Nanobody mutations against a type II toxin-antitoxin system PemK/MazF family toxin

The target toxin: MRWWPEPTAGEIVWCHFPDNIHPKPKPRPGLIVSTKEDDEGMTFVSVAYGTSQKTDRLYSGEFRIAKSEHPAAYNSAGLSYDTKFDLRNVLELPFNDAYFSVPPHAPHGQLPKLGTLHPSMVKIAATAFAAASK

The starting nanobody, numbered sequentially rather than by an antibody scheme: EVQLVESGGGVVQPGGSLRLSCAASGSMDGLVFVYWYRQAAGIERELIATITSGGLTDYVDSVKGRFTISRDNSENTMYLQMNSLRAEDTGLYYCAAGLLRGGKFKMYWGQGTLVTVSS

Modelled complex:
Amino acid sequence: MRWWPEPTAGEIVWCHFPDNIHPKPKPRPGLIVSTKEDDEGMTFVSVAYGTSQKTDRLYSGEFRIAKSEHPAAYNSAGLSYDTKFDLRNVLELPFNDAYFSVPPHAPHGQLPKLGTLHPSMVKIAATAFAAASK
Amino acid sequence: EVQLVESGGGVVQPGGSLRLSCAASGSMDGLVFVYWYRQAAGIERELIATITSGGLTDYVDSVKGRFTISRDNSENTMYLQMNSLRAEDTGLYYCAAGLLRGGKFKMYWGQGTLVTVSS
């Protein structure tokens, strides 16, 4: 069991979001929205689900990073496809190699990191989060 | 649970400054965003500034360069520094915090503090 170094909220990570079907689901971009440590000093992260499916439609609690709309944010996030994040679909996961793996080509070395949320997306994400609370 | 209490509102002349404070009681574990909203009489509450738990800030255009949102983790207090105030800044100012609690998204709101900009 390899534990990754504690990340900063706003990082985009390569996450195997659990489902009830697959032992280790295909990884997807995840947006870290908060972090915490347990009593033993181990890092847990709250990660918003990212998908490249149906990015032309946003439901309440979702926002997207699309290359044509926000090219700097798309590049900063390390995305290979237009991606939407669902702030109604957030999981708290241990920040270890059971749930997080190094992305293809290791853009940040031996870290499960794709990139970082660009400042230009902060208000958009904050508005989506507020909508998700309803 | 979290309770938020704003302070620092009052009457100020155009061009003046005010510093709003938002004191949080209770645990801020799971904090994702801090917000400042304002509401003028007869209109919908408007988001004006936000800061992430990671320290990134953003503003609406009408306050950019005049208002600064900040957070003091050691005192569990959030601030809005308002400079170069204008009559259109008059309104009730609310702080809010968005937290993740037990896998649920929760927004906590203060009661508001009144800012009046008039000569």

All structures and binding changes here are computational predictions, not experimental observations.

What's the verdict on mutating the binder's valine 32 to phenylalanine and leucine 56 to tryptophan? Val32, in CDR1, rests against target Val33 and Phe129, and Leu56, in CDR2, against target Val122. Unfavourable, with much weaker predicted binding. No reliable pose emerges, so crowding by the larger rings is only a guess.

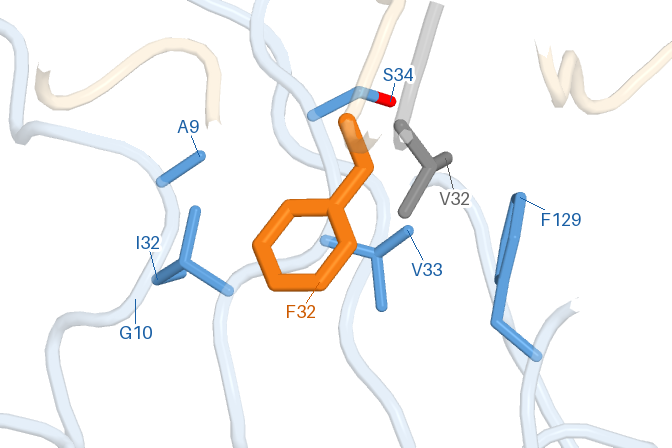
Valine 32 to phenylalanine near target Val33 and Phe129, with the old side chain gray, the new one orange and target residues blue. Throughout, dashed lines are the polar contacts of just the one model drawn; the description keeps to bonds found in a majority of the models.

Would you keep or drop a candidate with threonine 57 to alanine and tyrosine 59 to histidine? These CDR2 residues only graze target Val122 and Lys123, respectively. Keep it; predicted binding improves, making it the current lead. Neither new residue makes firm contact, but binder Thr50 now meets target Val122 and Lys123, suggesting an indirect benefit.

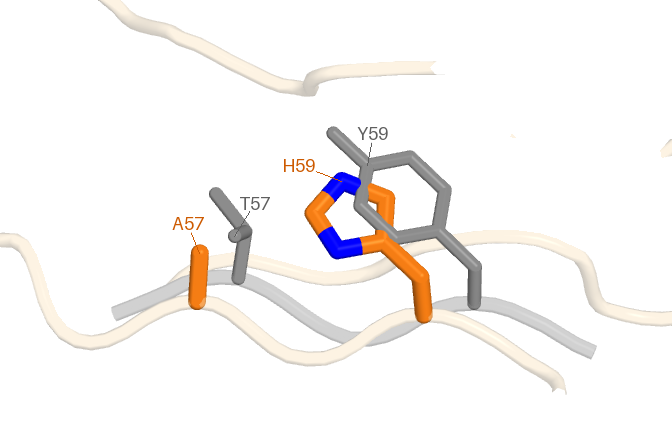
Threonine 57 to alanine and tyrosine 59 to histidine, with no target residue close enough to draw.

In CDR3, Leu99 skims target Phe129, and Leu100 skims target Ser46, Val90 and Phe129. Which binds more tightly, the current lead or a candidate mutating both leucines to phenylalanine? The lead, by a wide predicted margin. Phe100 settles against target Val90, but Phe99 finds no lasting contact. Binder Ser53 loses its hydrogen bond to the target's Val33 backbone, a possible cause.

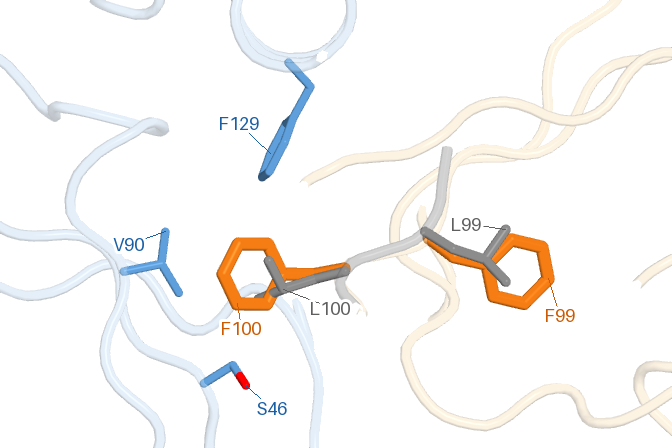
Leucines 99 and 100 to phenylalanine, near target Ser46, Val90 and Phe129.

How do leucine 56 to isoleucine and phenylalanine 105 to tyrosine fare? Leu56 touches target Leu117 and Val122, while Phe105, in CDR3, spans target Leu87, Arg88, Val90, Phe129, Ala132 and Ser133. Favourably: modelled binding improves, and both mutations join the lead. Ile56 meets target Pro119 and Val122, and Tyr105 target Phe129 and Ala130. The gain may arise elsewhere: binder Leu31's backbone hydrogen-bonds to target Ser34, and target Lys123 gains a salt bridge with binder Asp58 and packing from binder Val60.

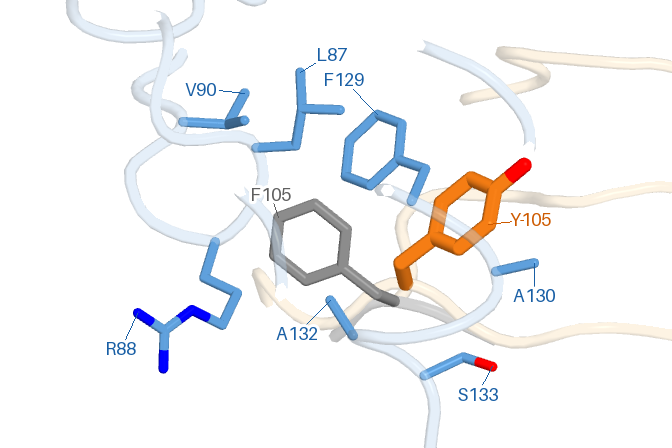
Phenylalanine 105 to tyrosine, near target Leu87, Val90, Phe129 and Ala130.

Would you keep phenylalanine 33 to methionine with glycine 54 to lysine? Phe33, in CDR1, lies on the target's helical Ala125, Ala126 and Phe129; Gly54, in CDR2, brushes target Thr8 and Ala9. Drop them; predicted binding suffers badly. The binder cannot be placed with confidence, though losing a flat ring against the helix could matter.

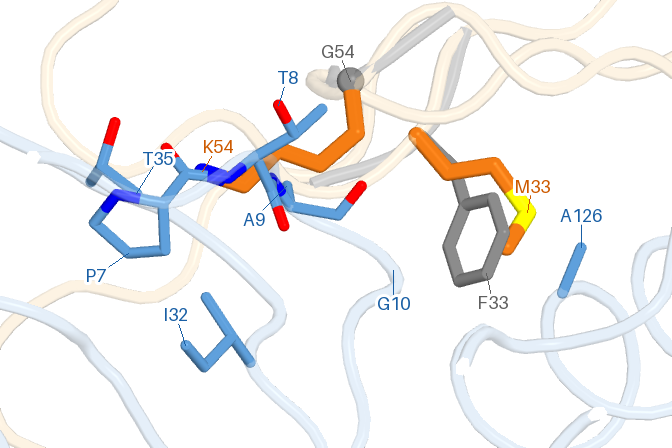
Phenylalanine 33 to methionine and glycine 54 to lysine, overlaid on the earlier pose near target Thr8, Ala9 and Ala126.

Val32 contacts target Val33 and Phe129, and Tyr105 target Phe129 and Ala130. Compare valine 32 to glycine plus tyrosine 105 to phenylalanine with the current lead: which binds more tightly? The lead is predicted to. Phe105 keeps its position's contacts and adds target Ser133, but Gly32 hardly reaches its partners, and binder Leu31's bond to target Ser34 disappears. Removing valine's side chain probably leaves a gap.

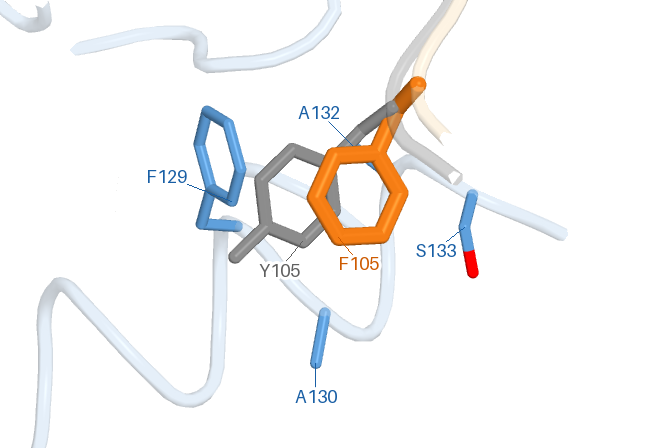
Tyrosine 105 to phenylalanine, near target Phe129, Ala130 and Ser133.

Asp58, in CDR2, lies against target Val122 and Lys123, pairing with the lysine's charge and hydrogen-bonding to its backbone; Leu100 touches target Val90. What's the verdict on aspartate 58 to phenylalanine with leucine 100 to tyrosine? Unfavourable, with far weaker computed binding. Both rings preserve the packing, but position 58's polar links vanish, as do hydrogen bonds from binder Leu31 and Tyr35. Nonpolar contact seems a poor substitute.

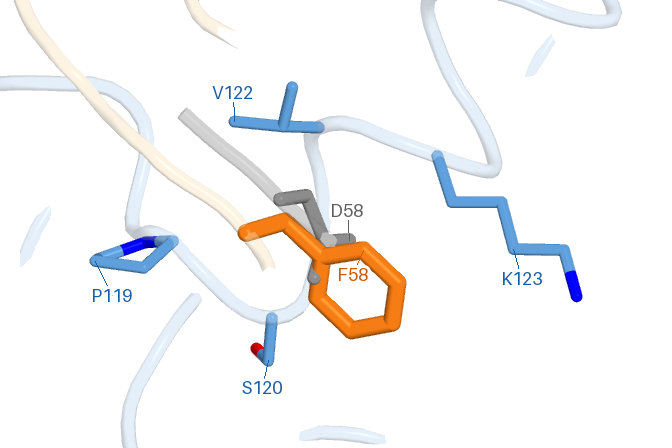
Aspartate 58 to phenylalanine, near target Val122 and Lys123.

Is phenylalanine 33 to tryptophan with glycine 54 to threonine worth keeping? Phe33 covers target Ala125, Ala126 and Phe129, while Gly54 just reaches target Thr8 and Ala9. Drop this pair; expected binding falls steeply. There is no trustworthy pose to explain why, though either site may lack room for extra bulk.

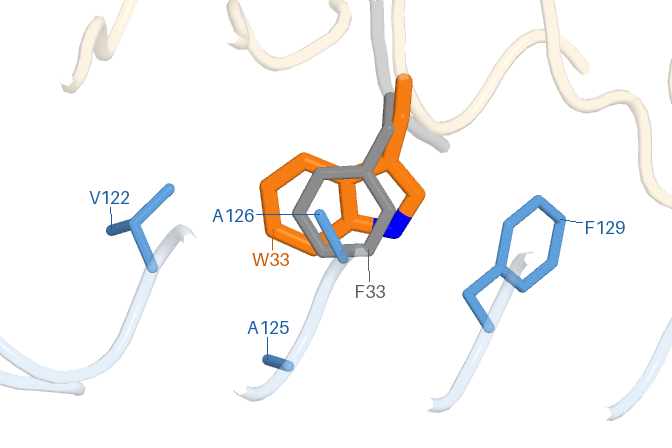
Phenylalanine 33 to tryptophan, near target Ala125, Ala126 and Phe129.

Thr50, in CDR2, nestles against target Val122, Lys123 and Ala126, and Ala57 grazes target Pro119 and Val122. Which holds on more tightly, the current lead or a candidate with threonine 50 to tyrosine and alanine 57 to threonine? The prediction strongly favours the lead. The candidate's placement is uncertain, but tyrosine may be too large so near the helix.

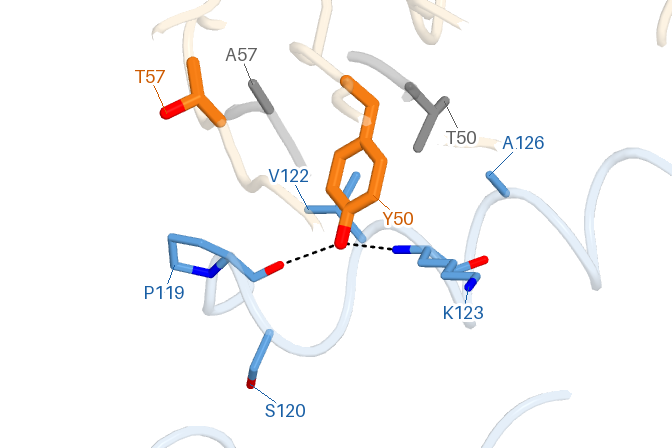
Threonine 50 to tyrosine and alanine 57 to threonine, near target Val122, Lys123 and Ala126.

How would you judge phenylalanine 33 to methionine with aspartate 58 to leucine? These replace the ring on target Ala125, Ala126 and Phe129 and the charged partner of target Lys123. Unfavourable: predicted binding is much weaker. Met33 misses target Ala125, Leu58 packs without polar bonds, and binder Tyr35 loses its hydrogen bond. Leucine is roughly aspartate's size, hinting that polarity matters here.

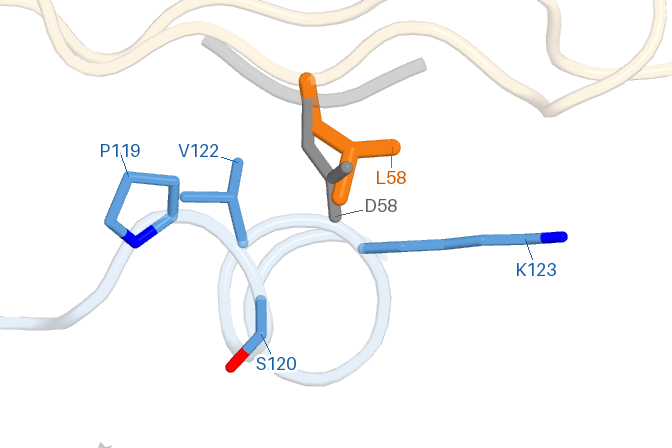
Aspartate 58 to leucine, near target Val122 and Lys123.

In CDR1, Gly30 brushes target Ser34, and Val32 sits on target Val33 and Phe129. Would you keep glycine 30 to histidine with valine 32 to tryptophan? Drop them; modelled binding suffers greatly. Trp32 additionally reaches target Ala9, Gly10, Leu31 and Leu117, but His30 has no stable partner, binder Leu31 loses its hydrogen bond and binder Thr50 loses some packing. The large ring may gain contacts by displacing its neighbours.

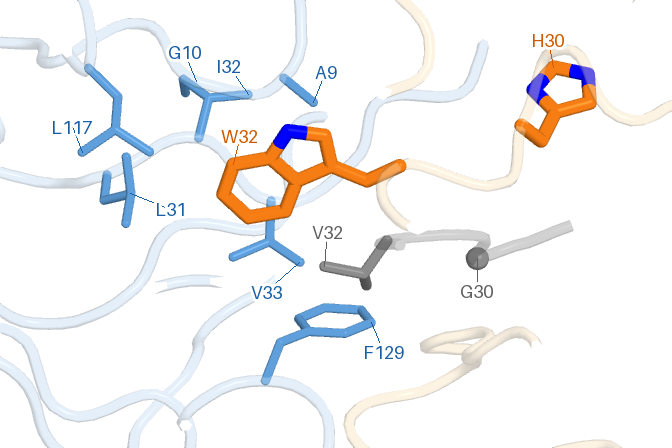
Valine 32 to tryptophan and glycine 30 to histidine, near target Val33, Leu117 and Phe129.

Compare glycine 30 to proline plus isoleucine 56 to threonine with the current lead, where Gly30 skims target Ser34 and Ile56 meets target Pro119 and Val122. Which binds more tightly? The lead, by a large computed margin. Thr56 keeps the same partners, Pro30 makes no lasting contact, and binder Leu31's bond to target Ser34 breaks. Proline may constrain the loop, or polar threonine may suit its nonpolar neighbours poorly.

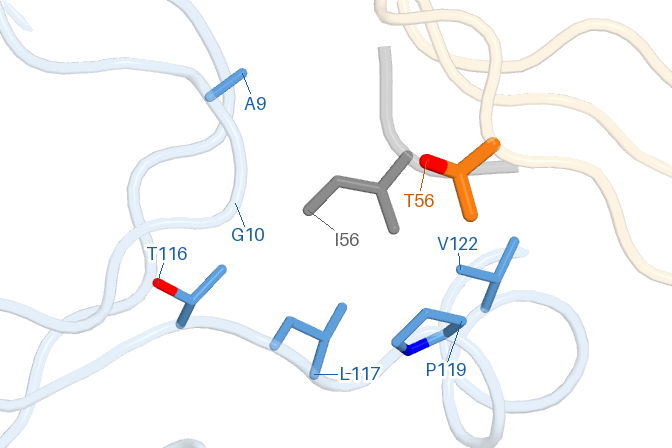
Isoleucine 56 to threonine, near target Pro119 and Val122.

In CDR2, Thr52 touches target Val122, and His59's backbone now hydrogen-bonds to target Lys123. What's the verdict on threonine 52 to methionine with histidine 59 to tyrosine? Favourable: predicted binding improves, and this becomes the current lead. Tyr59 keeps the backbone bond, while Met52 reaches target Ala9, Gly10, Leu31 and Val33, plausibly fitting its flexible chain to a nonpolar patch. Binder Tyr105 gains a hydrogen bond to the target's Leu87 backbone and binder Leu100 meets target Phe129, although the bond to target Ser34 goes.

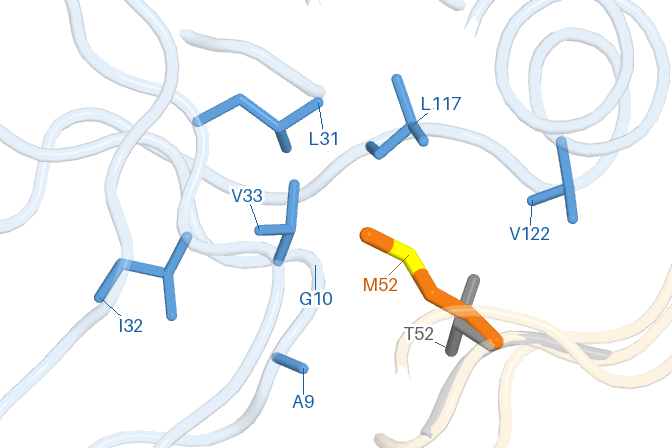
Threonine 52 to methionine, near target Ala9, Gly10, Leu31 and Val33.

Would you keep methionine 52 to valine with aspartate 58 to tyrosine? Met52 covers that nonpolar patch, and Asp58 bonds to the target's Lys123 backbone. Drop them; expected binding declines sharply. Val52 reaches only target Ala9, and Tyr58 packs without the hydrogen bond. Either loss could be responsible.

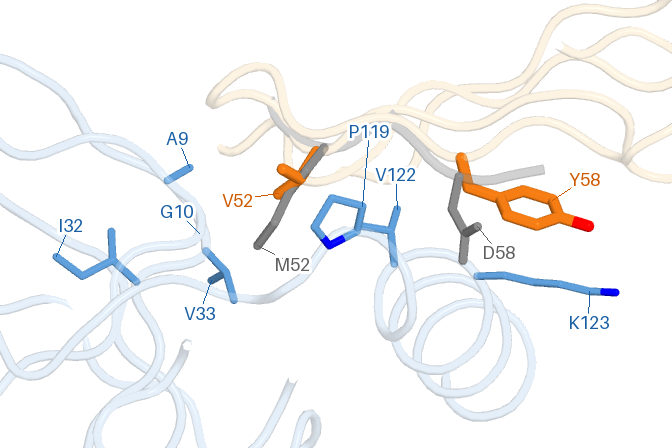
Aspartate 58 to tyrosine and methionine 52 to valine, near target Ala9, Val33 and Lys123.

Binder Leu31 lightly touches target Val33 and Ser34, and Gly98, in CDR3, grazes target Phe129. Which binds more tightly, a candidate with leucine 31 to phenylalanine and glycine 98 to arginine, or the current lead? The lead is predicted to, by far. Arg98 contacts target Phe129 and Ala130 and hydrogen-bonds to the Phe129 backbone and Ser133. Yet Phe31 has no steady partner, and binder Val60 and Leu100 lose packing, so accommodating arginine may cost more than it returns.

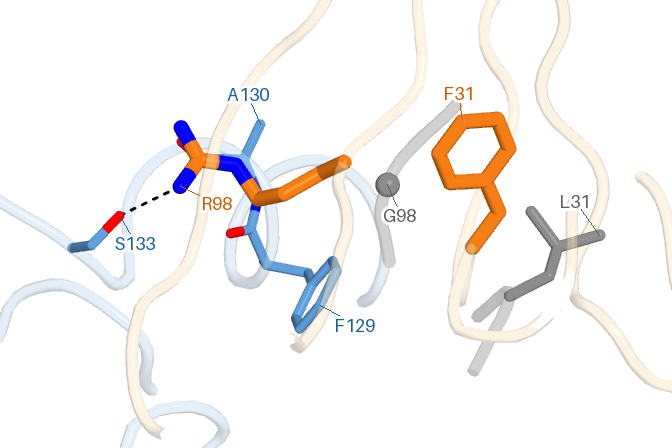
Glycine 98 to arginine and leucine 31 to phenylalanine, with target Phe129, Ala130 and Ser133.

How do serine 53 to glycine and glycine 98 to alanine fare? Ser53, in CDR2, hydrogen-bonds to the target's Val33 backbone; Gly98 scarcely meets target Phe129. Unfavourably, with much weaker modelled binding. Ala98 rests on target Phe129, but Gly53 merely brushes target Ala9, and binder Tyr59 and Val60 release target Lys123. Losing serine's hydroxyl probably contributes.

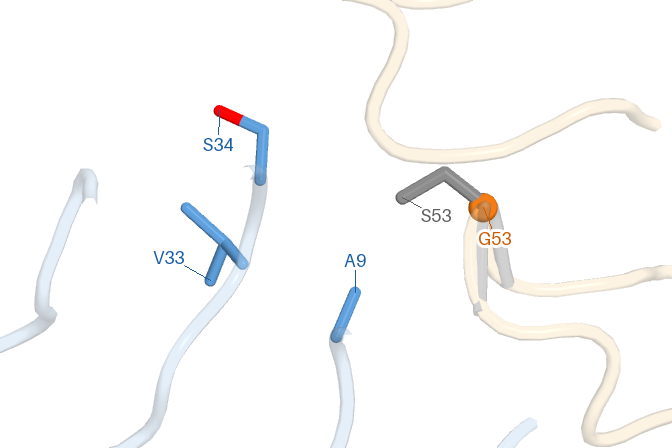
Serine 53 to glycine, near target Ala9, Val33 and Ser34.

Tyr35, in CDR1, lies against target Ala126 and Ala130 and hydrogen-bonds to the former's backbone, while Gly98 skims target Phe129. Would you keep tyrosine 35 to arginine with glycine 98 to serine? Drop them; predicted binding suffers heavily. Arg35 only grazes target Ala126 and Thr127, Ser98 holds no stable contact, and binder Val32, Phe33 and Thr50 lose some packing. Arginine apparently cannot reproduce tyrosine's fit on the helix.

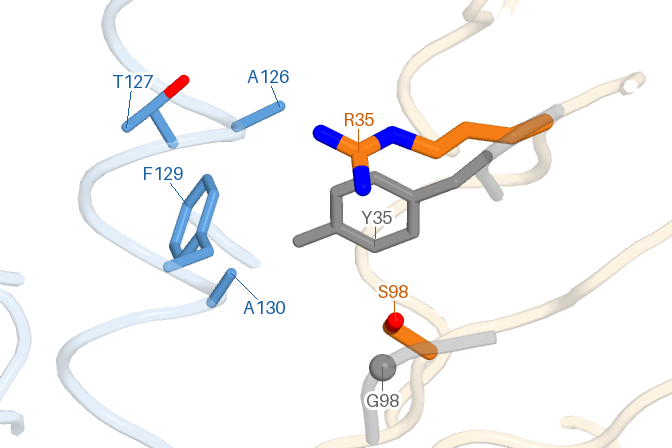
Tyrosine 35 to arginine and glycine 98 to serine, near target Ala126, Phe129 and Ala130.

The best candidate overall carries threonine 52 to methionine, leucine 56 to isoleucine, threonine 57 to alanine and phenylalanine 105 to tyrosine, with position 59 back at tyrosine. Its interface is confidently modelled, and its predicted binding is far better than the start's.

Its sequence: EVQLVESGGGVVQPGGSLRLSCAASGSMDGLVFVYWYRQAAGIERELIATIMSGGIADYVDSVKGRFTISRDNSENTMYLQMNSLRAEDTGLYYCAAGLLRGGKYKMYWGQGTLVTVSS

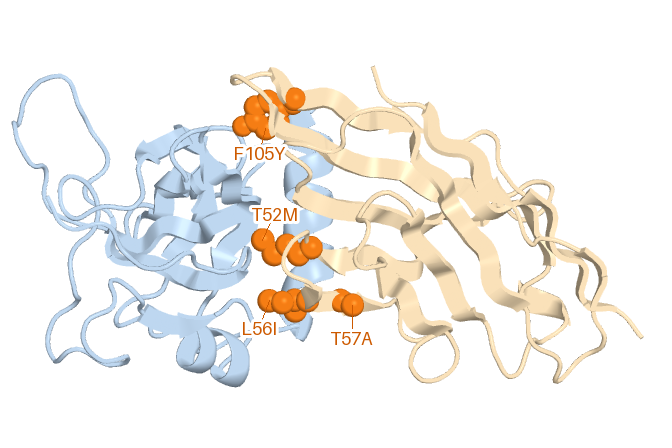
The final complex, with the target pale blue, the binder pale orange and side chains that differ from the start as orange spheres.

Against this target, the predictions favour aromatic rings along the helix around Ala126 and Phe129, supplied by binder Phe33, Tyr35 and Tyr105, with both tyrosines also bonding to target backbone. Around them they favour aliphatic side chains at binder Val32, Ile56 and Leu100, a compact Thr50, and a long, flexible Met52 reaching the patch around target Ala9. Short polar residues, binder Ser53 and Asp58, hydrogen-bond to the backbones of target Val33 and Lys123.

The predictions disfavour giving up those polar bonds, replacing the rings at binder positions 33 and 35, adding bulky rings at 32, 50 or 100, and substituting glycines 30, 54 or 98. Because the mutations come in pairs, each single-position preference is an inference. Extra contacts tend not to help predicted binding when they unsettle the rest of the interface.